Mutating a minibinder against a Haloferax peptide N-acetyltransferase

The target was a peptide N-acetyltransferase from Haloferax, or possibly one domain of it: MTGDGRDGGDADVTDARVRPARTADVPAVESLQRLVSHPSPDLLDAWPAVGTLLVAVDAADRPVGYLLGVGAHVVELAVSPDYRREGRATALVEAFRDARRSDADAADTADAPLTLLVHPENGGARACYEALGFRRDARVPDAFDGDDGLRLVLD

The starting design was a minibinder of 75 residues: PSMAENLRKQIERVIKKVEKNPDAPEVLKKLQKLLKEIEEIDAKPEKSEEDYQEILKIRLQYLKAVKEFAKVLLQ

This is the structural model for those sequences.
Amino acid sequence: MTGDGRDGGDADVTDARVRPARTADVPAVESLQRLVSHPSPDLLDAWPAVGTLLVAVDAADRPVGYLLGVGAHVVELAVSPDYRREGRATALVEAFRDARRSDADAADTADAPLTLLVHPENGGARACYEALGFRRDARVPDAFDGDDGLRLVLD
Amino acid sequence: PSMAENLRKQIERVIKKVEKNPDAPEVLKKLQKLLKEIEEIDAKPEKSEEDYQEILKIRLQYLKAVKEFAKVLLQ
């Protein structure tokens, strides 16, 4: 991780800091969840027991993006429009991979590729995931209430 | 690890969490059924295209079962 110390903007130097979520983060993450086409509110609300929740935060430690995972599957990934193109989605994905390697309960599955499903017509999300290194692996029938989904993988 | 092996392990881990909750017997039954189905595929030395399609279907059902467990926890 090599930074370029030549950022010229005095207010634009951002730390793409990612951390595990806390209970206090949930209202902010619920607001961010509105950015997701096919959200899982029950998974978000139960996340400590069923999954992984990571947040990307601004300088005031306020959530501006999140990743909700179950096993090796990225269920939801969103970054506030005002904070995009600053490496936060990449940082969230990398933190998710690292969190699985650190989790003693996940150690035997730590090498599993990350997976996600994206709607074929969601070109923006597909382009974003491909830029993050995800590759198309399969078409999945009926993943989205009668519509097929695309399974993407990141090794 | 193959797709089947990776999914089997993920289902096993969730079962360990669900079985500790006395309010989720139906979710546990669903997950145990899915585990048996994925184990049968995982045991095959070679997998057909139909097997790969079934793995993808089992993964969707697994995620649905995790969502059902979340609902139980929120009651």

Every structure and outcome described here was predicted by computer, and none was measured in an experiment.

The site included a helical patch of the target (Asp42, Leu43, Ala46, Val50), a surface of strands (Val70, His73, Val140, Arg151) and an acidic loop around Asp105. The binder's third helix lay across the patch and the strands, while its first helix reached the loop. Each round mutated the current lead, initially the starting design, and was judged against it.

1. Ala70→Met and Leu73→Val changed the end of the binder's third helix. Ala70 rested against target Asp42 and Leu43, while Leu73 only grazed target Ala46, Ala49 and Val50. The pair was predicted to bind far more weakly, and no reliable complex emerged. Methionine may have been too long for the space at position 70, but the two mutations were not separated.

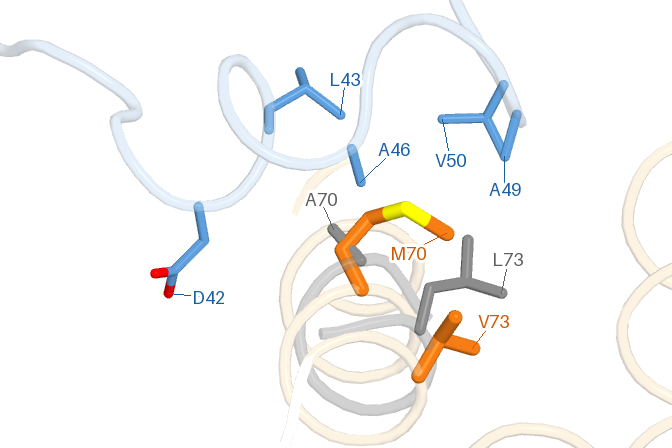
Binder Ala70→Met and Leu73→Val near target Asp42, Leu43 and Ala46, with old side chains gray, new ones orange and target residues blue. Each close-up shows one of several predicted models, with close polar atoms joined by dashes; only those that persist from model to model count as bonds in the text.

2. Leu63→Tyr replaced a third-helix leucine that lay against target Val70 and His73. The variant scored far below the lead and could not be placed with confidence. Tyrosine's rigid ring may have pushed its hydroxyl into a spot with no room or partner for it.

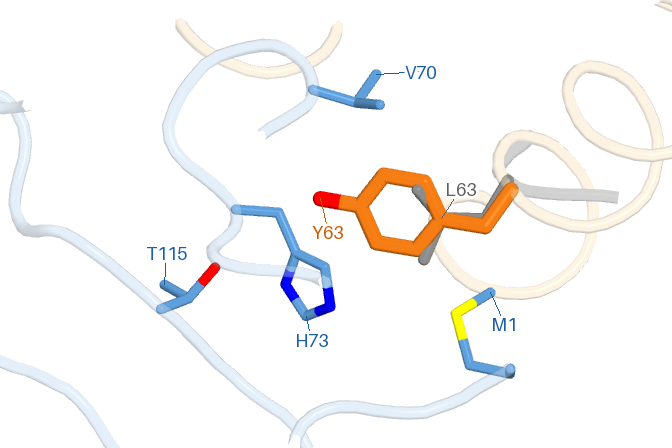
Binder Leu63→Tyr near target Val70, His73 and Thr115.

3. Leu60→Trp, a turn earlier on that helix, altered a nonpolar contact with target Val140 and Ala143. It was expected to hurt badly. The model found no convincing binding mode, suggesting that a surface suited to leucine could not accommodate the broad indole ring.

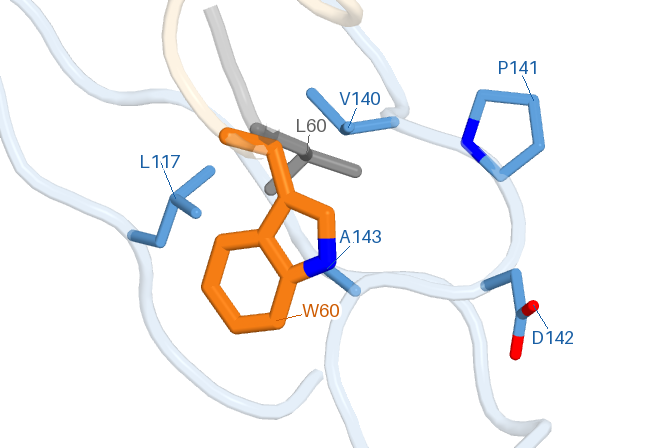
Binder Leu60→Trp near target Leu117, Val140 and Ala143.

4. Gln10→Glu added a charge in the first helix, where glutamine hydrogen-bonded to the backbone of target Ala72. The variant was predicted to bind much more tightly and became the current lead. Glu10 kept that bond and also touched target Gly71, while binder Arg13 gained a hydrogen bond to target Thr109. The helix may have settled better against the loop, though these small changes hardly explain so large a gain.

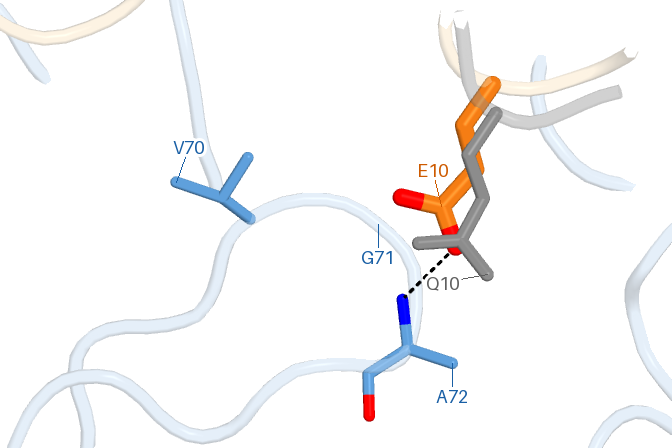
Binder Gln10→Glu near target Val70, Gly71 and Ala72.

5. Asn6→Thr and Ala70→Gln changed a first-helix contact with target Ala112 and the third-helix contact with target Asp42 and Leu43. By the model, the pair was far less likely to bind. No dependable structure resulted. A long side chain at position 70 was again a suspect, although the loss of Asn6 could also have mattered.

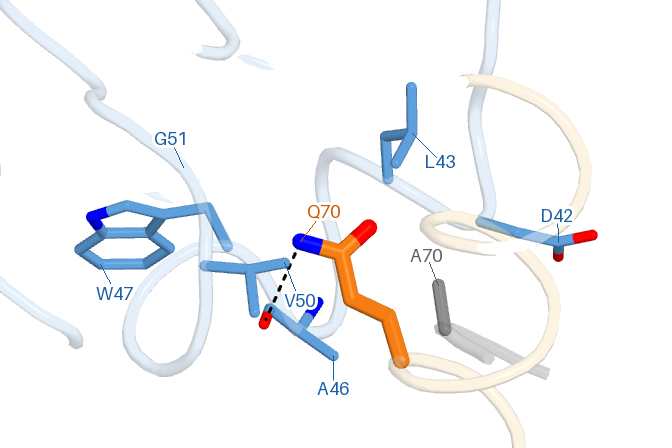
Binder Ala70→Gln near target Asp42, Leu43, Ala46 and Val50.

6. Glu10→Thr and Leu63→Ile introduced beta-branched residues. Glu10 had met target Gly71 and Ala72, and Leu63 had met target Val70 and His73. Together they were predicted to be strongly deleterious, leaving the binder's placement uncertain. The cause could have been the loss of glutamate's charge and reach, isoleucine's different shape, or both.

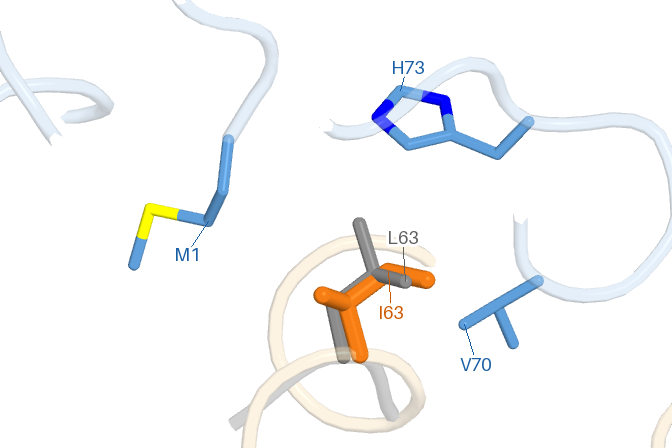
Binder Leu63→Ile near target Val70 and His73.

7. Glu10→Asn and Arg13→Lys both fell in the first helix. Glu10 touched target Gly71 and Ala72, while Arg13 formed a salt bridge with target Asp108 and hydrogen bonds to Thr109 and the Asp105 backbone. This variant scored far below the lead and gave no trustworthy complex. Either mutation might have loosened this helix's hold on the target.

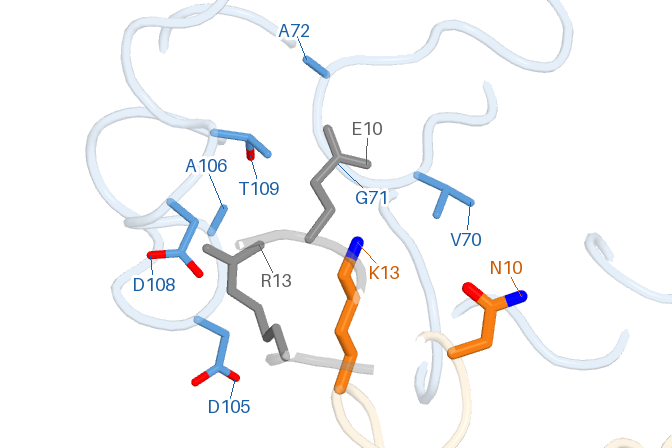
Binder Glu10→Asn and Arg13→Lys near target Gly71, Ala72, Asp105 and Asp108.

8. Arg59→Ala and Ala70→Thr changed the third helix, where Arg59 sat close to the like-charged target Arg151 and Ala70 met target Asp42 and Leu43. The pair was predicted to be neutral and was not kept. Ala59 made no lasting contact, and Thr70 added target Ala46 to its neighbors. Binder Glu10 switched to target Arg100 and Thr109, while binder Arg13 lost its backbone bond to target Asp105. Relief of repulsion may have offset a cost from threonine, or both effects may have been small.

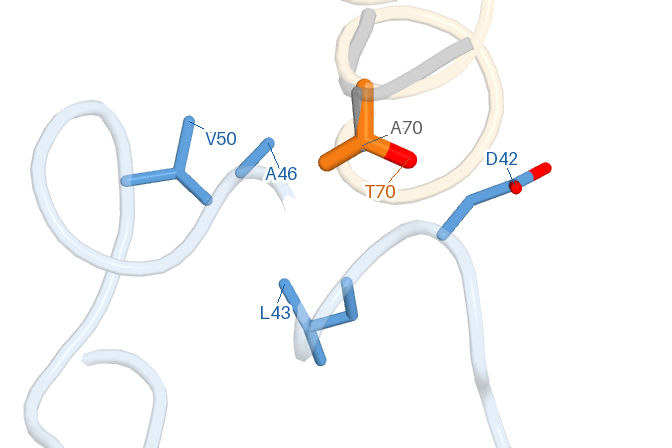
Binder Ala70→Thr near target Asp42, Leu43 and Ala46.

9. Val14→Arg and Arg59→Glu replaced a first-helix valine with no stable target contact and the arginine facing target Arg151. The combination was predicted to bind more tightly and became the current lead, with Glu10 retained. Arg14 hydrogen-bonded to the backbone of target Val50, and Glu59 formed a salt bridge with target Arg151. Binder Leu56 gained contact with target Ala138, while Glu10 left target Gly71 and Ala72. Turning repulsion into attraction was a plausible benefit, but the new backbone bond could also have contributed.

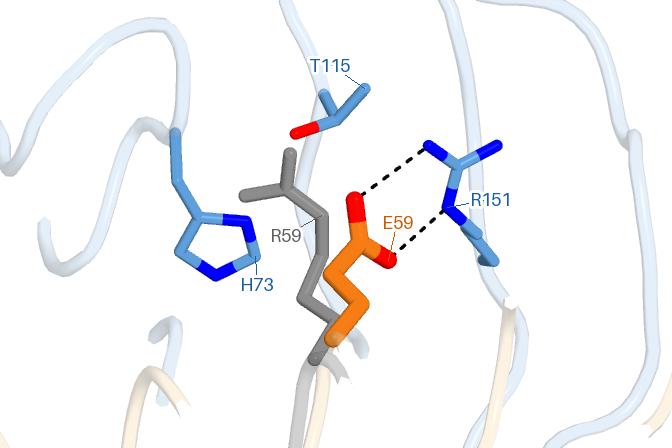
Binder Arg59→Glu near target His73, Thr115 and Arg151.

10. Ala70→Asp, made alone, changed the residue resting on target Asp42 and Leu43. Predicted binding was far weaker. Asp70 kept those neighbors and also reached target Ala46 and Val50, while binder Lys67 lost contact with target Leu43. The extra contacts probably came at a price, since they put a carboxylate among nonpolar groups and beside another acid.

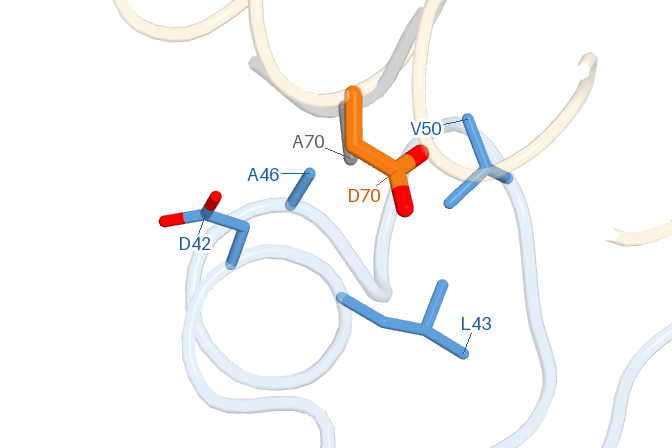
Binder Ala70→Asp near target Asp42, Leu43, Ala46 and Val50.

11. Leu73→Trp enlarged a binder residue that only brushed target Ala46, Ala49 and Val50. It scored level with the lead and was set aside. The ring did settle against both alanines, but contact at this apparent rim of the interface seemed to add little.

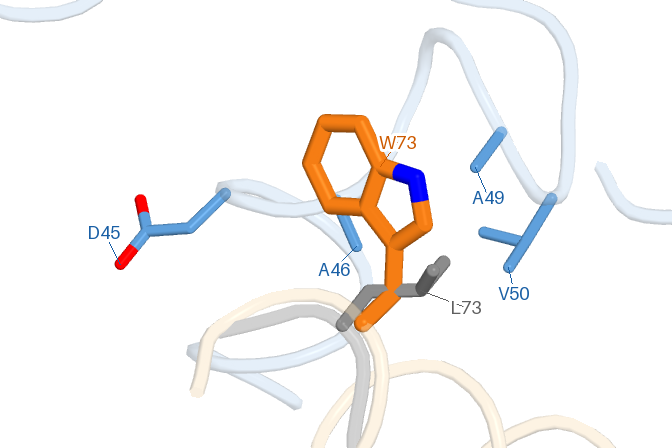
Binder Leu73→Trp near target Ala46, Ala49 and Val50.

12. Glu40→Lys reversed a charge on the binder's second helix that had no steady target partner, and Tyr62→Phe changed a third-helix ring that skimmed target Val70. The pair was expected neither to help nor to hurt, so the lead stood. Neither new residue engaged the target, which may explain the result, although binder Glu10 picked up bonds to target Arg100 and Thr109.

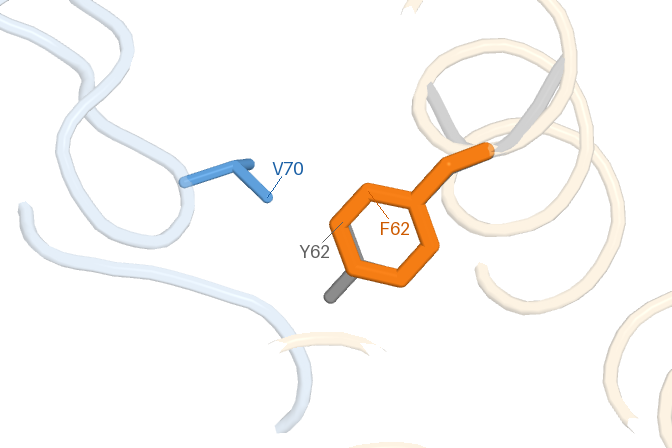
Binder Tyr62→Phe near target Val70.

13. Gln53→Asn shortened a third-helix side chain in marginal contact with target Arg139. It was predicted to be neutral and was not carried forward. Asn53 made no persistent contact, suggesting that the original one had been worth little.

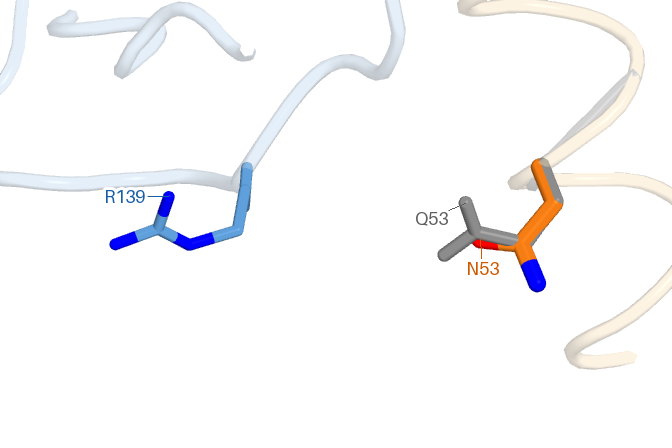
Binder Gln53→Asn near target Arg139.

14. Met3→Glu and Leu63→Phe changed a first-helix residue lying on target Arg151 and a leucine that now rested on target His73. By the model, the variant was about as likely to bind as the lead, which stayed. Glu3 formed a salt bridge with Arg151, binder Tyr52 hydrogen-bonded to the same arginine, and Phe63 remained on His73. Losses may have balanced these gains, as binder Arg13 gave up its bond to target Asp105 and binder Leu56 left target Ala138.

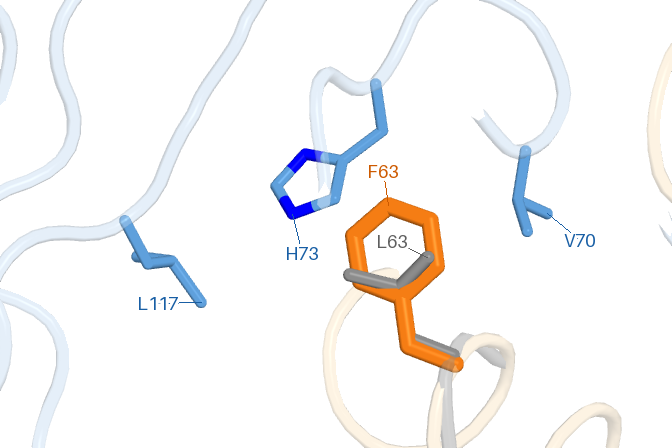
Binder Leu63→Phe near target Val70, His73 and Leu117.

15. Arg13→Met and Leu63→Arg replaced the arginine bonded to target Asp105, Asp108 and Thr109 and the leucine on target His73. Predicted binding was about unchanged, and neither was kept. Met13 and binder Lys17 leaned on target Asp105, Arg63 stayed on His73, and binder Val66 lost target Val70. The contacts did not explain why removing the polar bonds cost so little.

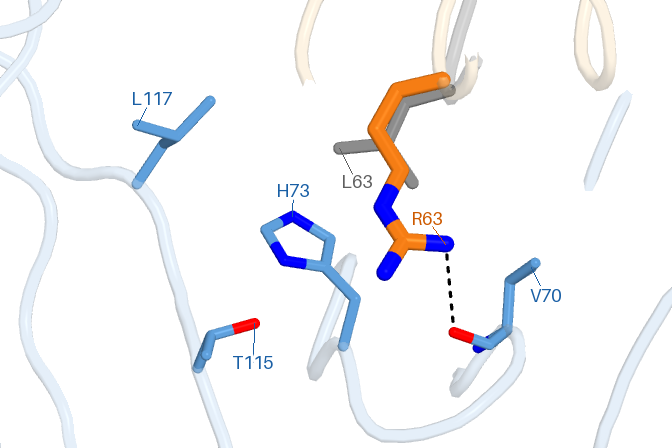
Binder Leu63→Arg near target Val70, His73 and Thr115.

16. Met3→His and Arg13→Lys altered the first helix's contacts with target Arg151 and the acidic loop, respectively. The pair scored on a par with the lead and was dropped. His3 lay against Arg151 and hydrogen-bonded to it, while Lys13 preserved the bonds to target Asp105, Asp108 and Thr109. Lysine thus seemed an adequate substitute, pointing to Glu10→Asn as the likelier problem in round 7, although the leads differed.

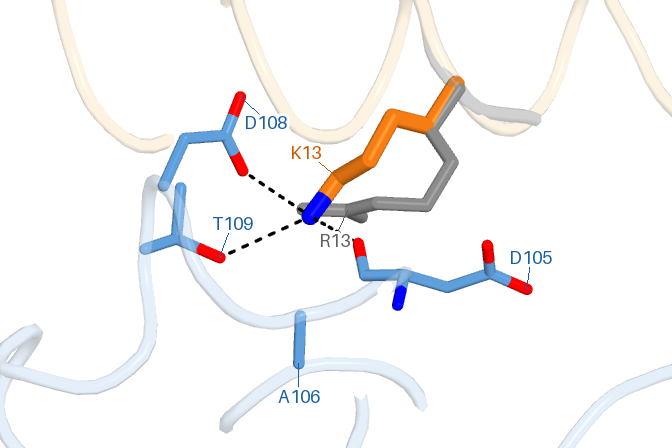
Binder Arg13→Lys near target Asp105, Asp108 and Thr109.

17. Tyr62→Phe, this time alone, removed the hydroxyl from the ring that grazed target Val70. The mutation was predicted to be neutral and was not adopted. Phe62 had no stable target contact, and binder Glu10 again reached target Arg100 and Thr109. The hydroxyl appeared dispensable.

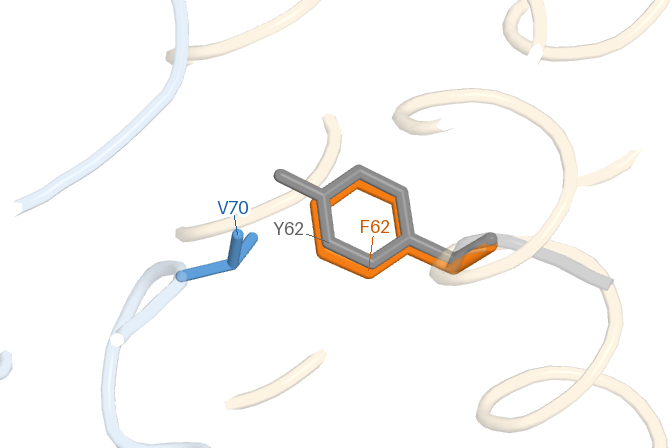
Binder Tyr62→Phe beside target Val70.

The best design was the lead from round 9, carrying Gln10→Glu, Val14→Arg and Arg59→Glu. Its interface was modelled with confidence, and it was predicted to bind far more tightly than the starting design.

Its sequence was: PSMAENLRKEIERRIKKVEKNPDAPEVLKKLQKLLKEIEEIDAKPEKSEEDYQEILKIELQYLKAVKEFAKVLLQ

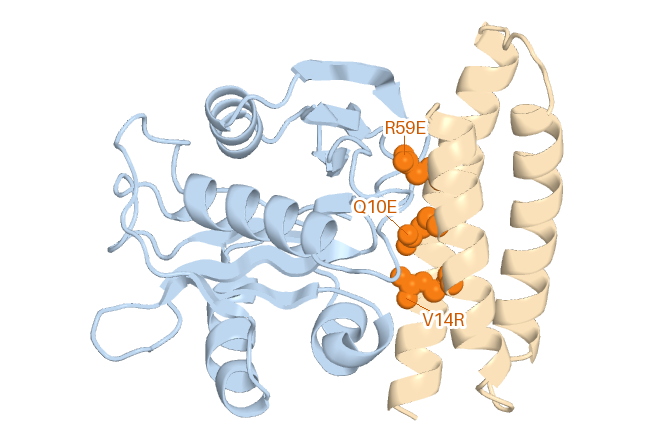
The whole final complex, with the target pale blue, the binder pale orange and side chains that differ from the start as orange spheres.

On the binder's first helix, the predictions favor glutamate at position 10, the only mutation to help on its own, even though it held no steady target contact in the final model. Arginine or lysine at 13 complements the target's acidic loop, although methionine was tolerated in one pairing. Arginine at 14 and glutamate at 59 are favored together, meeting the target's Val50 backbone and Arg151, respectively.

Along the third helix, the modelled interface rests on nonpolar side chains at 56, 60, 63, 66, 69, 70 and 74, with Lys67 bonding to target Ser40. The predictions favor leucine over tryptophan at 60 and a small, uncharged residue at 70. Aspartate should be avoided there, and probably methionine and glutamine too. Leucine suits position 63, where tyrosine scored poorly and isoleucine remains suspect, though phenylalanine and arginine were tolerated in paired mutations of a later lead. Changes at the peripheral binder positions 53, 62 and 73 offered no predicted gain.